Student: How can a helical minibinder cover a site where greasy side chains and exposed backbone lie among charged residues? The target is a DUF3168 domain-containing protein from Alphaproteobacteria.

Target sequence: MLDAIKDRLEARVPDFAGRIETAVDFTRLLKDRGLPQTSTAFVIPLGLQGQRANDATGIFSQVYSETIGVLLVARSHDQTGSRALGQLRPIIGQVLEALAGWSPGSPFGVFELRRGDLAGVGGGALFYMIEFSINDQLRITVQ

Starting binder: SQEERDRRAREEMRRLIREMRRGTREDPENAQEIFAEKLDRMIDLFNENRSAPVGYELRRELVKGAISVFVEMLDAEEAREAREAQ

Modelled complex:
Amino acid sequence: MLDAIKDRLEARVPDFAGRIETAVDFTRLLKDRGLPQTSTAFVIPLGLQGQRANDATGIFSQVYSETIGVLLVARSHDQTGSRALGQLRPIIGQVLEALAGWSPGSPFGVFELRRGDLAGVGGGALFYMIEFSINDQLRITVQ
Amino acid sequence: SQEERDRRAREEMRRLIREMRRGTREDPENAQEIFAEKLDRMIDLFNENRSAPVGYELRRELVKGAISVFVEMLDAEEAREAREAQ
């Protein structure tokens, strides 16, 4: 799923093409103080959340949701950060258009926008995170 | 109950973020090391709870909390350097 999202964003957000990373643990990059030298996007899994399960005879079924963060990191050599935000505004729109209502394929549903907000500003970097969720159904034949 | 365990996990994550921020502010020469140490503890808390209903909330708080402290450290370094240059 993360690679499908990356491929979709690479095709639909040309300003970040070649600078979209899938990050299982983005916080590990922060531990190393490894900010990218150029503006970069990270596709970050934020978790699975199960809903009420049904275990009718022979079949287990459960609706679950998966939430993904698209973290945009903008770097600017100007010290204000205002140019970084200006750079991100059209990119945020492109990410919304790329993912909202899009399905990464069977068996998934479609992504819904959950929220977008500024995650941080400092040191010539601006972090903006856009969160999407997708519902799907788990069906397992009980052996 | 699972609701009570979830509440405790949320409270612990917020406490870890507060400790991370306080440690980096109070010991700026070791801020990066303190940041990394506290972040490892936050990751452990998330991993202990990844299958619980609260797991999403913990992951989100971890990411945003780490970013929040990280940008504060960068700003503090800039401010210190500006003062020393005067």

Tutor: We can compare each candidate with the incumbent, the best design so far, on which it is built. All structures and outcomes here are computed predictions, not laboratory measurements.

Student: What about L to E at position 39 and E to T at position 57 of the binder?

Tutor: L39, in helix 2, rests against the target's T27 and K31, while E57, in helix 3, has no lasting contact. The predicted loss is large. E39 hydrogen-bonds to T27 and pairs with K31, but the binder's D40 and R60 lose salt bridges to target K31 and D117. T57 stays clear of the target. Perhaps E39 competes with D40 while sacrificing nonpolar packing.

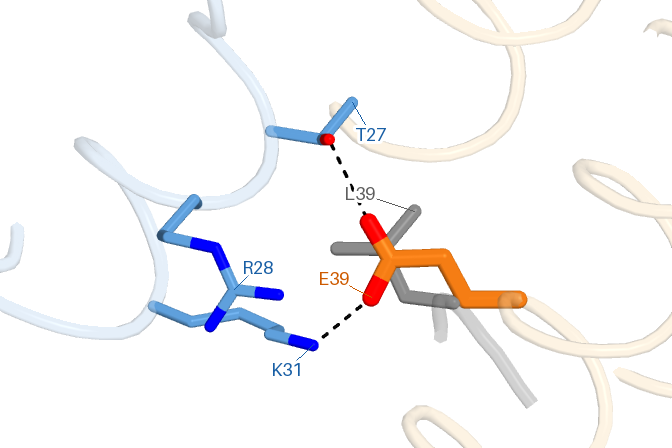
L to E at position 39 near target T27, R28 and K31, with the old side chain gray, the new orange and target residues blue. Dashes in these pictures mark polar contacts in a single prediction; only those that persist from model to model count as bonds in the text.

Student: And F to I at position 35, where the helix 2 ring meets target L30 and K31?

Tutor: The modelled interface deteriorates. I35 makes no steady contact, probably because it lacks the ring's reach.

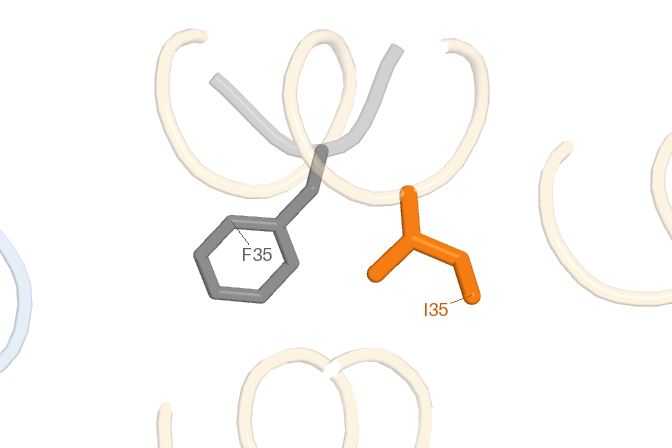
F to I at position 35, with the old binder overlaid on the new pose.

Student: What does R to D at position 60 do?

Tutor: R60, in helix 3, forms salt bridges with target D117 and E131, despite lying against the positive R115. This candidate is predicted to bind more weakly. D60 loses those bridges and sits near E131, which likely repels it.

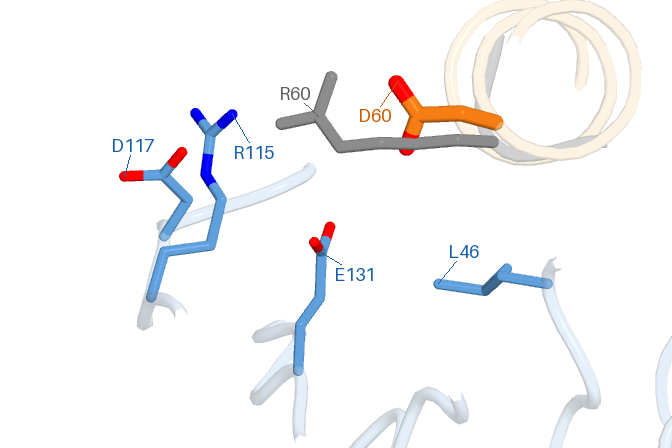
R to D at position 60, with target R115, D117 and E131.

Student: Suppose we combine Q to E at position 32 with V to F at position 63?

Tutor: Q32, in helix 2, touches target R33, and V63, in helix 3, touches M129. The pair is predicted to destabilize the complex greatly. E32 loses contact, while F63 reaches target F26, I44, L46 and M129. The binder's Y56, R60 and I67 lose some packing, so the ring may crowd its neighbours.

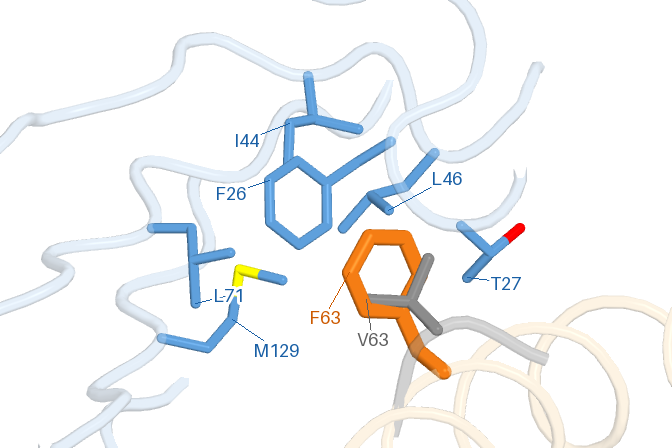
V to F at position 63, among target F26, I44, L46 and M129.

Student: How about R to N at position 59 and E to Q at position 78, both in helix 3?

Tutor: R59 hydrogen-bonds to the backbone of target V24 and P45 and leans on L46, while E78 grazes Q79 and G123. The modelled interface improves, making this the incumbent. N59 bonds to the backbone of P45 and L46, and Q78 settles against G123. Neutral amides may suit these backbone surfaces, though neither change is tested alone.

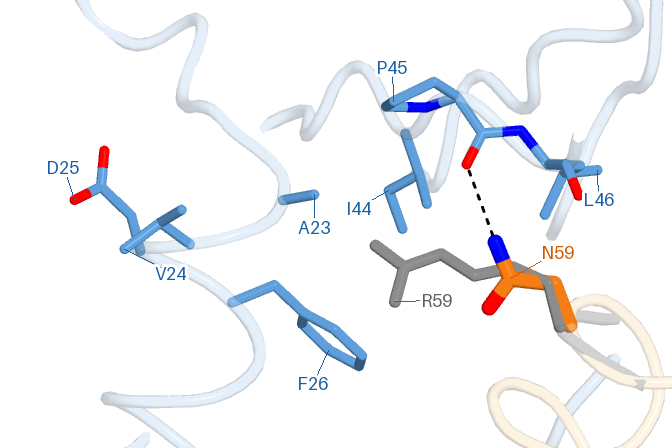
R to N at position 59, with target V24, P45 and L46.

Student: What of A to L at position 36, where helix 2 touches target K31?

Tutor: It brings a large predicted loss. L36 still touches K31, but the binder's N59 loses its bond to target P45 and its packing with L46. The extra bulk may shift how the binder sits.

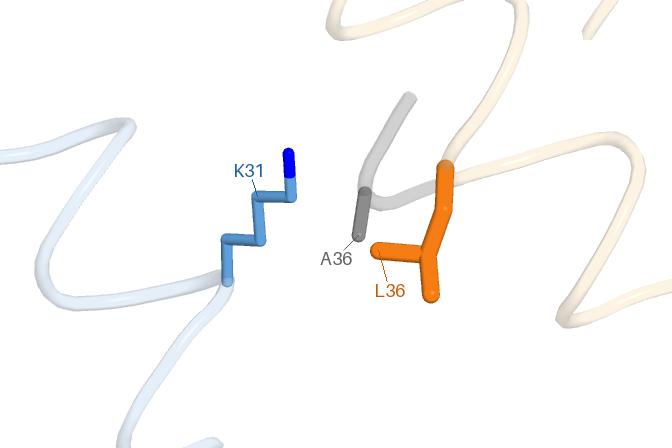
A to L at position 36, beside target K31.

Student: And Q to Y at position 32 with F to M at position 35?

Tutor: In the incumbent, Q32 bonds to the backbone of target L30 and K31 and touches R33, while F35 rests on L30. Binding is predicted to weaken. Y32 keeps R33 but drops the backbone bonds, and M35 only brushes L30. Either could be responsible.

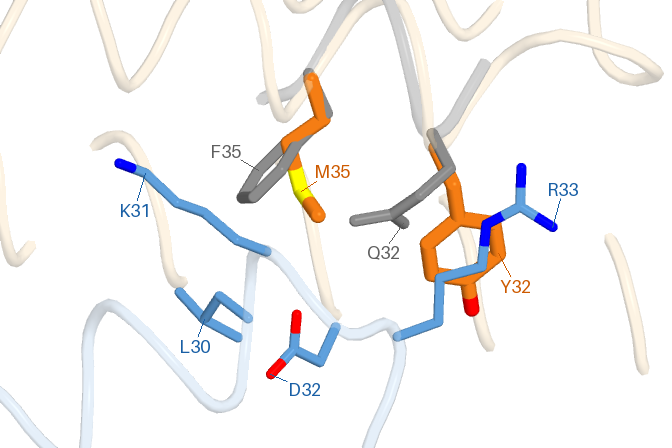
Q to Y at position 32 and F to M at position 35, with target L30, K31 and R33.

Student: What follows from D to E at position 40 and F to Q at position 70?

Tutor: D40, in helix 2, pairs with target K31, and F70, in helix 3, lies against L30, R33 and L35. These changes are predicted to destabilize the complex. E40 preserves the salt bridge, and Q70 still meets L30 and L35, but a polar amide is probably a poorer partner for leucines.

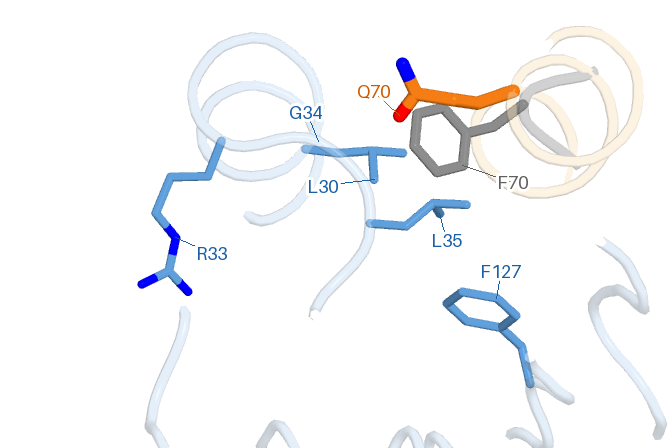
F to Q at position 70, with target L30, R33 and L35.

Student: Take N to D at position 59 with I to V at position 67. How does that fare?

Tutor: N59 bonds to the backbone of target P45 and L46. I67, in helix 3, nestles among target F26, L71, A119 and F127. The result is a predicted loss. D59 forfeits the bonds, plausibly because its side chain cannot donate them, and the shorter V67 no longer reaches L71.

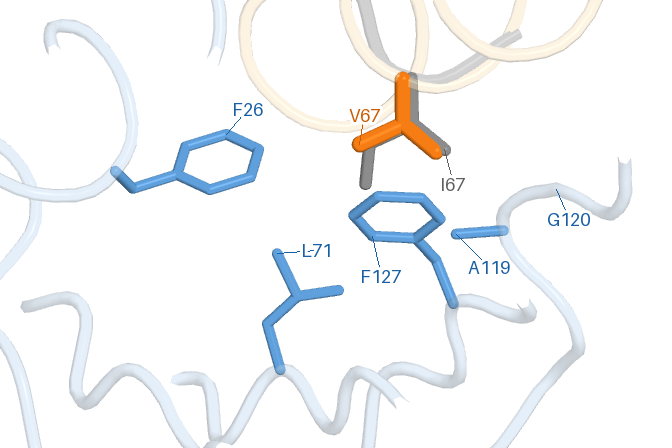
I to V at position 67, among target F26, L71, A119 and F127.

Student: What about L to R at position 39 and Y to F at position 56?

Tutor: L39 touches target K31. Y56, in helix 3, covers target L46, Q49 and T67 and hydrogen-bonds to R115 and E131. The modelled interface deteriorates sharply. R39 still touches K31 but brings positive charge near target R33. F56 keeps packing yet, lacking the hydroxyl, loses the hydrogen bonds. Both effects could contribute.

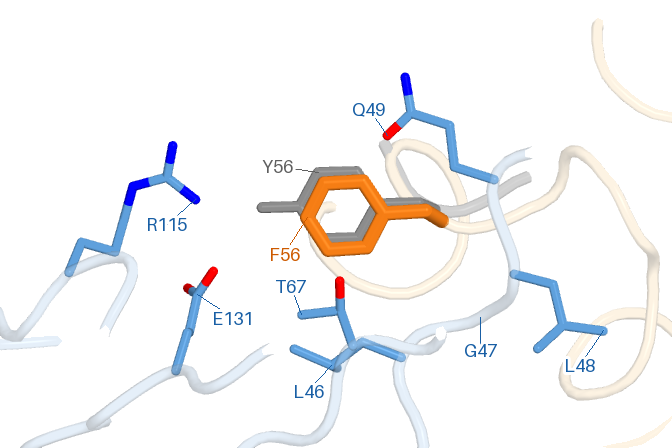
Y to F at position 56, with target L46, Q49, T67, R115 and E131.

Student: And V to I at position 71 with D to E at position 75, further along helix 3?

Tutor: V71 contacts target V121, G122 and F127, while D75 touches G122 and bonds to the G123 backbone. This candidate is predicted to bind more tightly and becomes the incumbent. I71 also reaches target G120, E75 stays against G122, and the binder's Q78 now bonds to G123. Larger side chains may cover this glycine-rich stretch better, but the credit belongs to the pair.

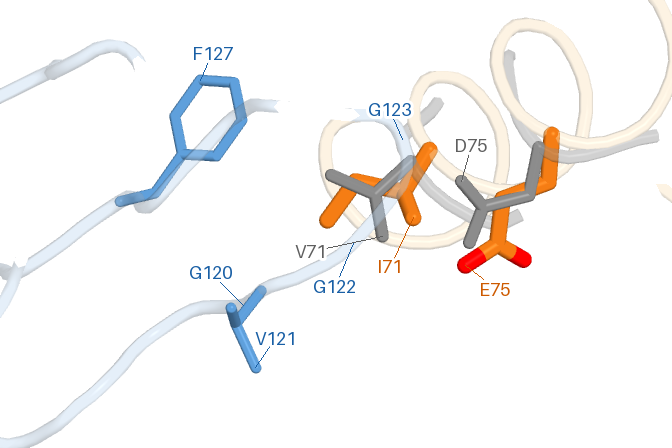
V to I at position 71 and D to E at position 75, with target G120 through G123 and F127.

Student: How do Q to D at position 32 and L to V at position 74 compare with that?

Tutor: Q32 bonds to the backbone of target L30 and K31, and L74, in helix 3, touches L35 and G123. There is a predicted loss. D32 has no stable contact and V74 keeps only L35, suggesting that both are too short.

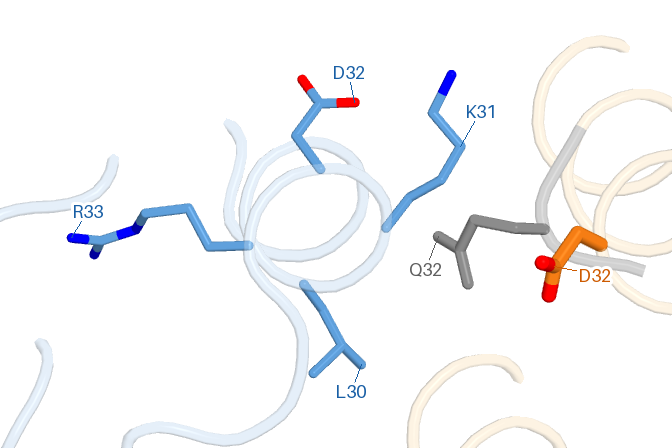
Q to D at position 32, with target L30, K31 and R33.

Student: What about L to I at position 39 and I to T at position 67?

Tutor: L39 lies against target T27 and K31, and I67 occupies the patch of target F26, L71, A119 and F127. The candidate is predicted to bind far more weakly. I39 keeps the same partners, but the threonine retains only F127. A smaller, polar residue probably suits that oily patch poorly.

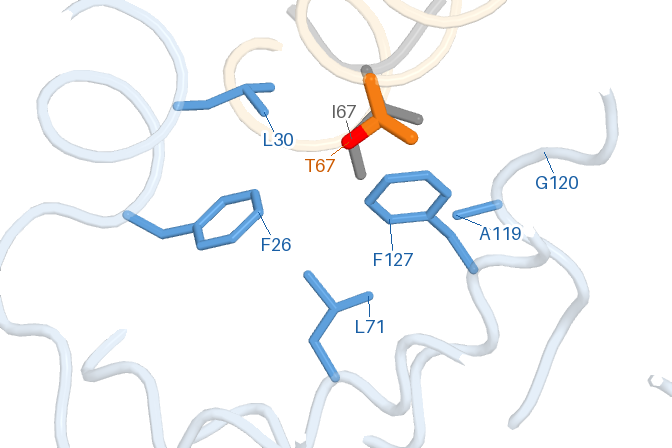
I to T at position 67, among target F26, L71, A119 and F127.

Student: And F to L at position 35 with L to M at position 39?

Tutor: F35 meets target L30, and L39 meets T27 and K31. The modelled interface deteriorates badly. L35 makes no lasting contact, M39 loses T27, and the binder's Q32 and A36 also shed contacts. Shape seems to matter on helix 2, beyond being hydrophobic.

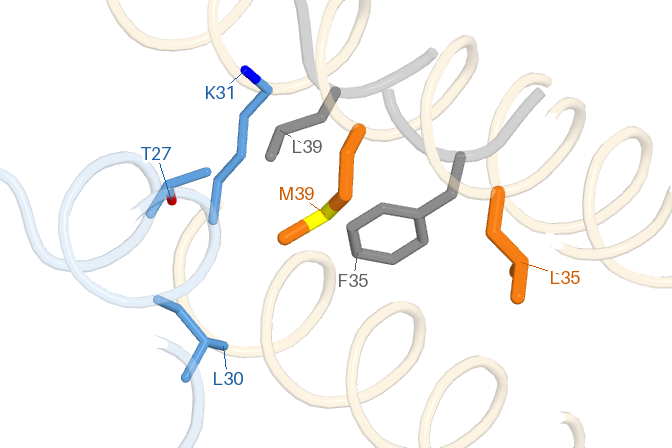
F to L at position 35 and L to M at position 39 near target T27, L30 and K31, with the old binder overlaid on the new pose.

Student: What happens with K to F at position 64, where helix 3 has a salt bridge to target D117?

Tutor: This change is predicted to stabilize the complex, giving a new incumbent. F64 lies across target D117, A119 and M129, and the binder's D40 and I43 gain contact with target R28. Covering nonpolar surface apparently outweighs the lost bridge, perhaps because the binder's R60 still pairs with D117.

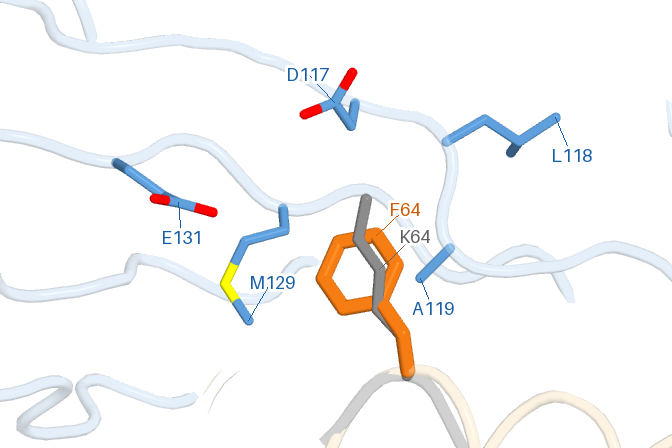
K to F at position 64, with target D117, A119 and M129.

Student: And F to V at position 64 with L to A at position 74?

Tutor: F64 covers target D117, A119 and M129, and L74 touches L35 and G123. The predicted loss is large. V64 only skims A119 and M129, and A74 hardly reaches G123, so both probably leave gaps.

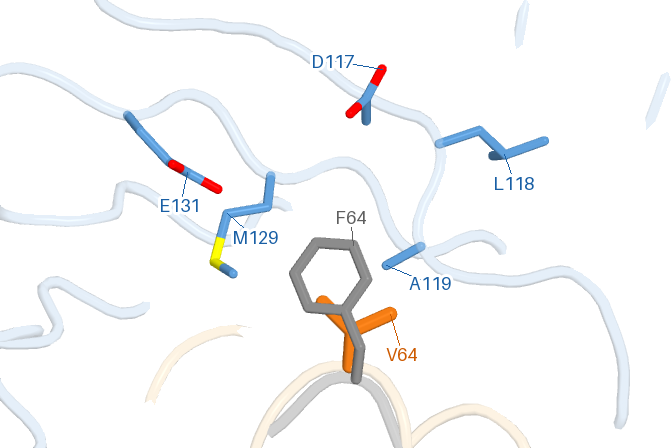
F to V at position 64, with target D117, A119 and M129.

Student: Which design is best overall?

Tutor: The incumbent carrying N59, F64, I71, E75 and Q78, which is predicted to bind far more tightly than the start.

Its sequence: SQEERDRRAREEMRRLIREMRRGTREDPENAQEIFAEKLDRMIDLFNENRSAPVGYELNRELVFGAISVFIEMLEAEQAREAREAQ

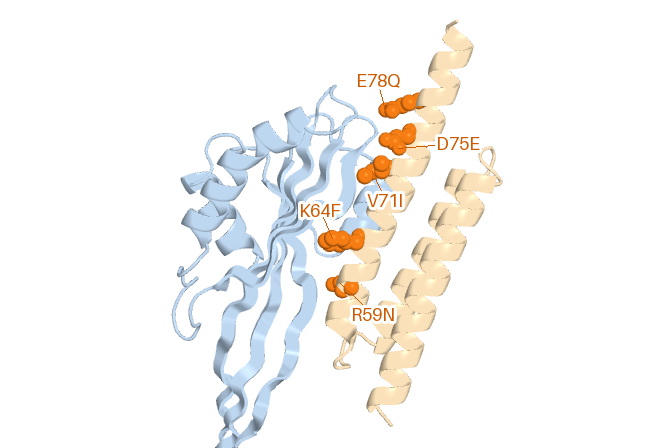
The whole final complex, with the target pale blue, the binder pale orange and side chains that differ from the start as orange spheres.

Student: So what does this target want from a binder?

Tutor: The predictions favor a substantial nonpolar face on helix 3: phenylalanine at 64 and 70, isoleucine at 67 and 71, and leucine at 74. Around it, they favor tyrosine at 56 for hydrogen bonding, arginine at 60 for target D117 and E131, and N59, E75 and Q78 against the target's backbone. On helix 2, they favor keeping Q32, F35, a small A36, L39 and an acid at 40, facing the target's stretch from T27 to R33.

They disfavor extra bulk at 36 and perhaps 63, an acid at 60, charge at 39, and smaller or more polar replacements on the nonpolar face. The evidence is clearest at 35, 36, 60 and 64, where changes come alone. Elsewhere it is inferred from paired changes and contacts.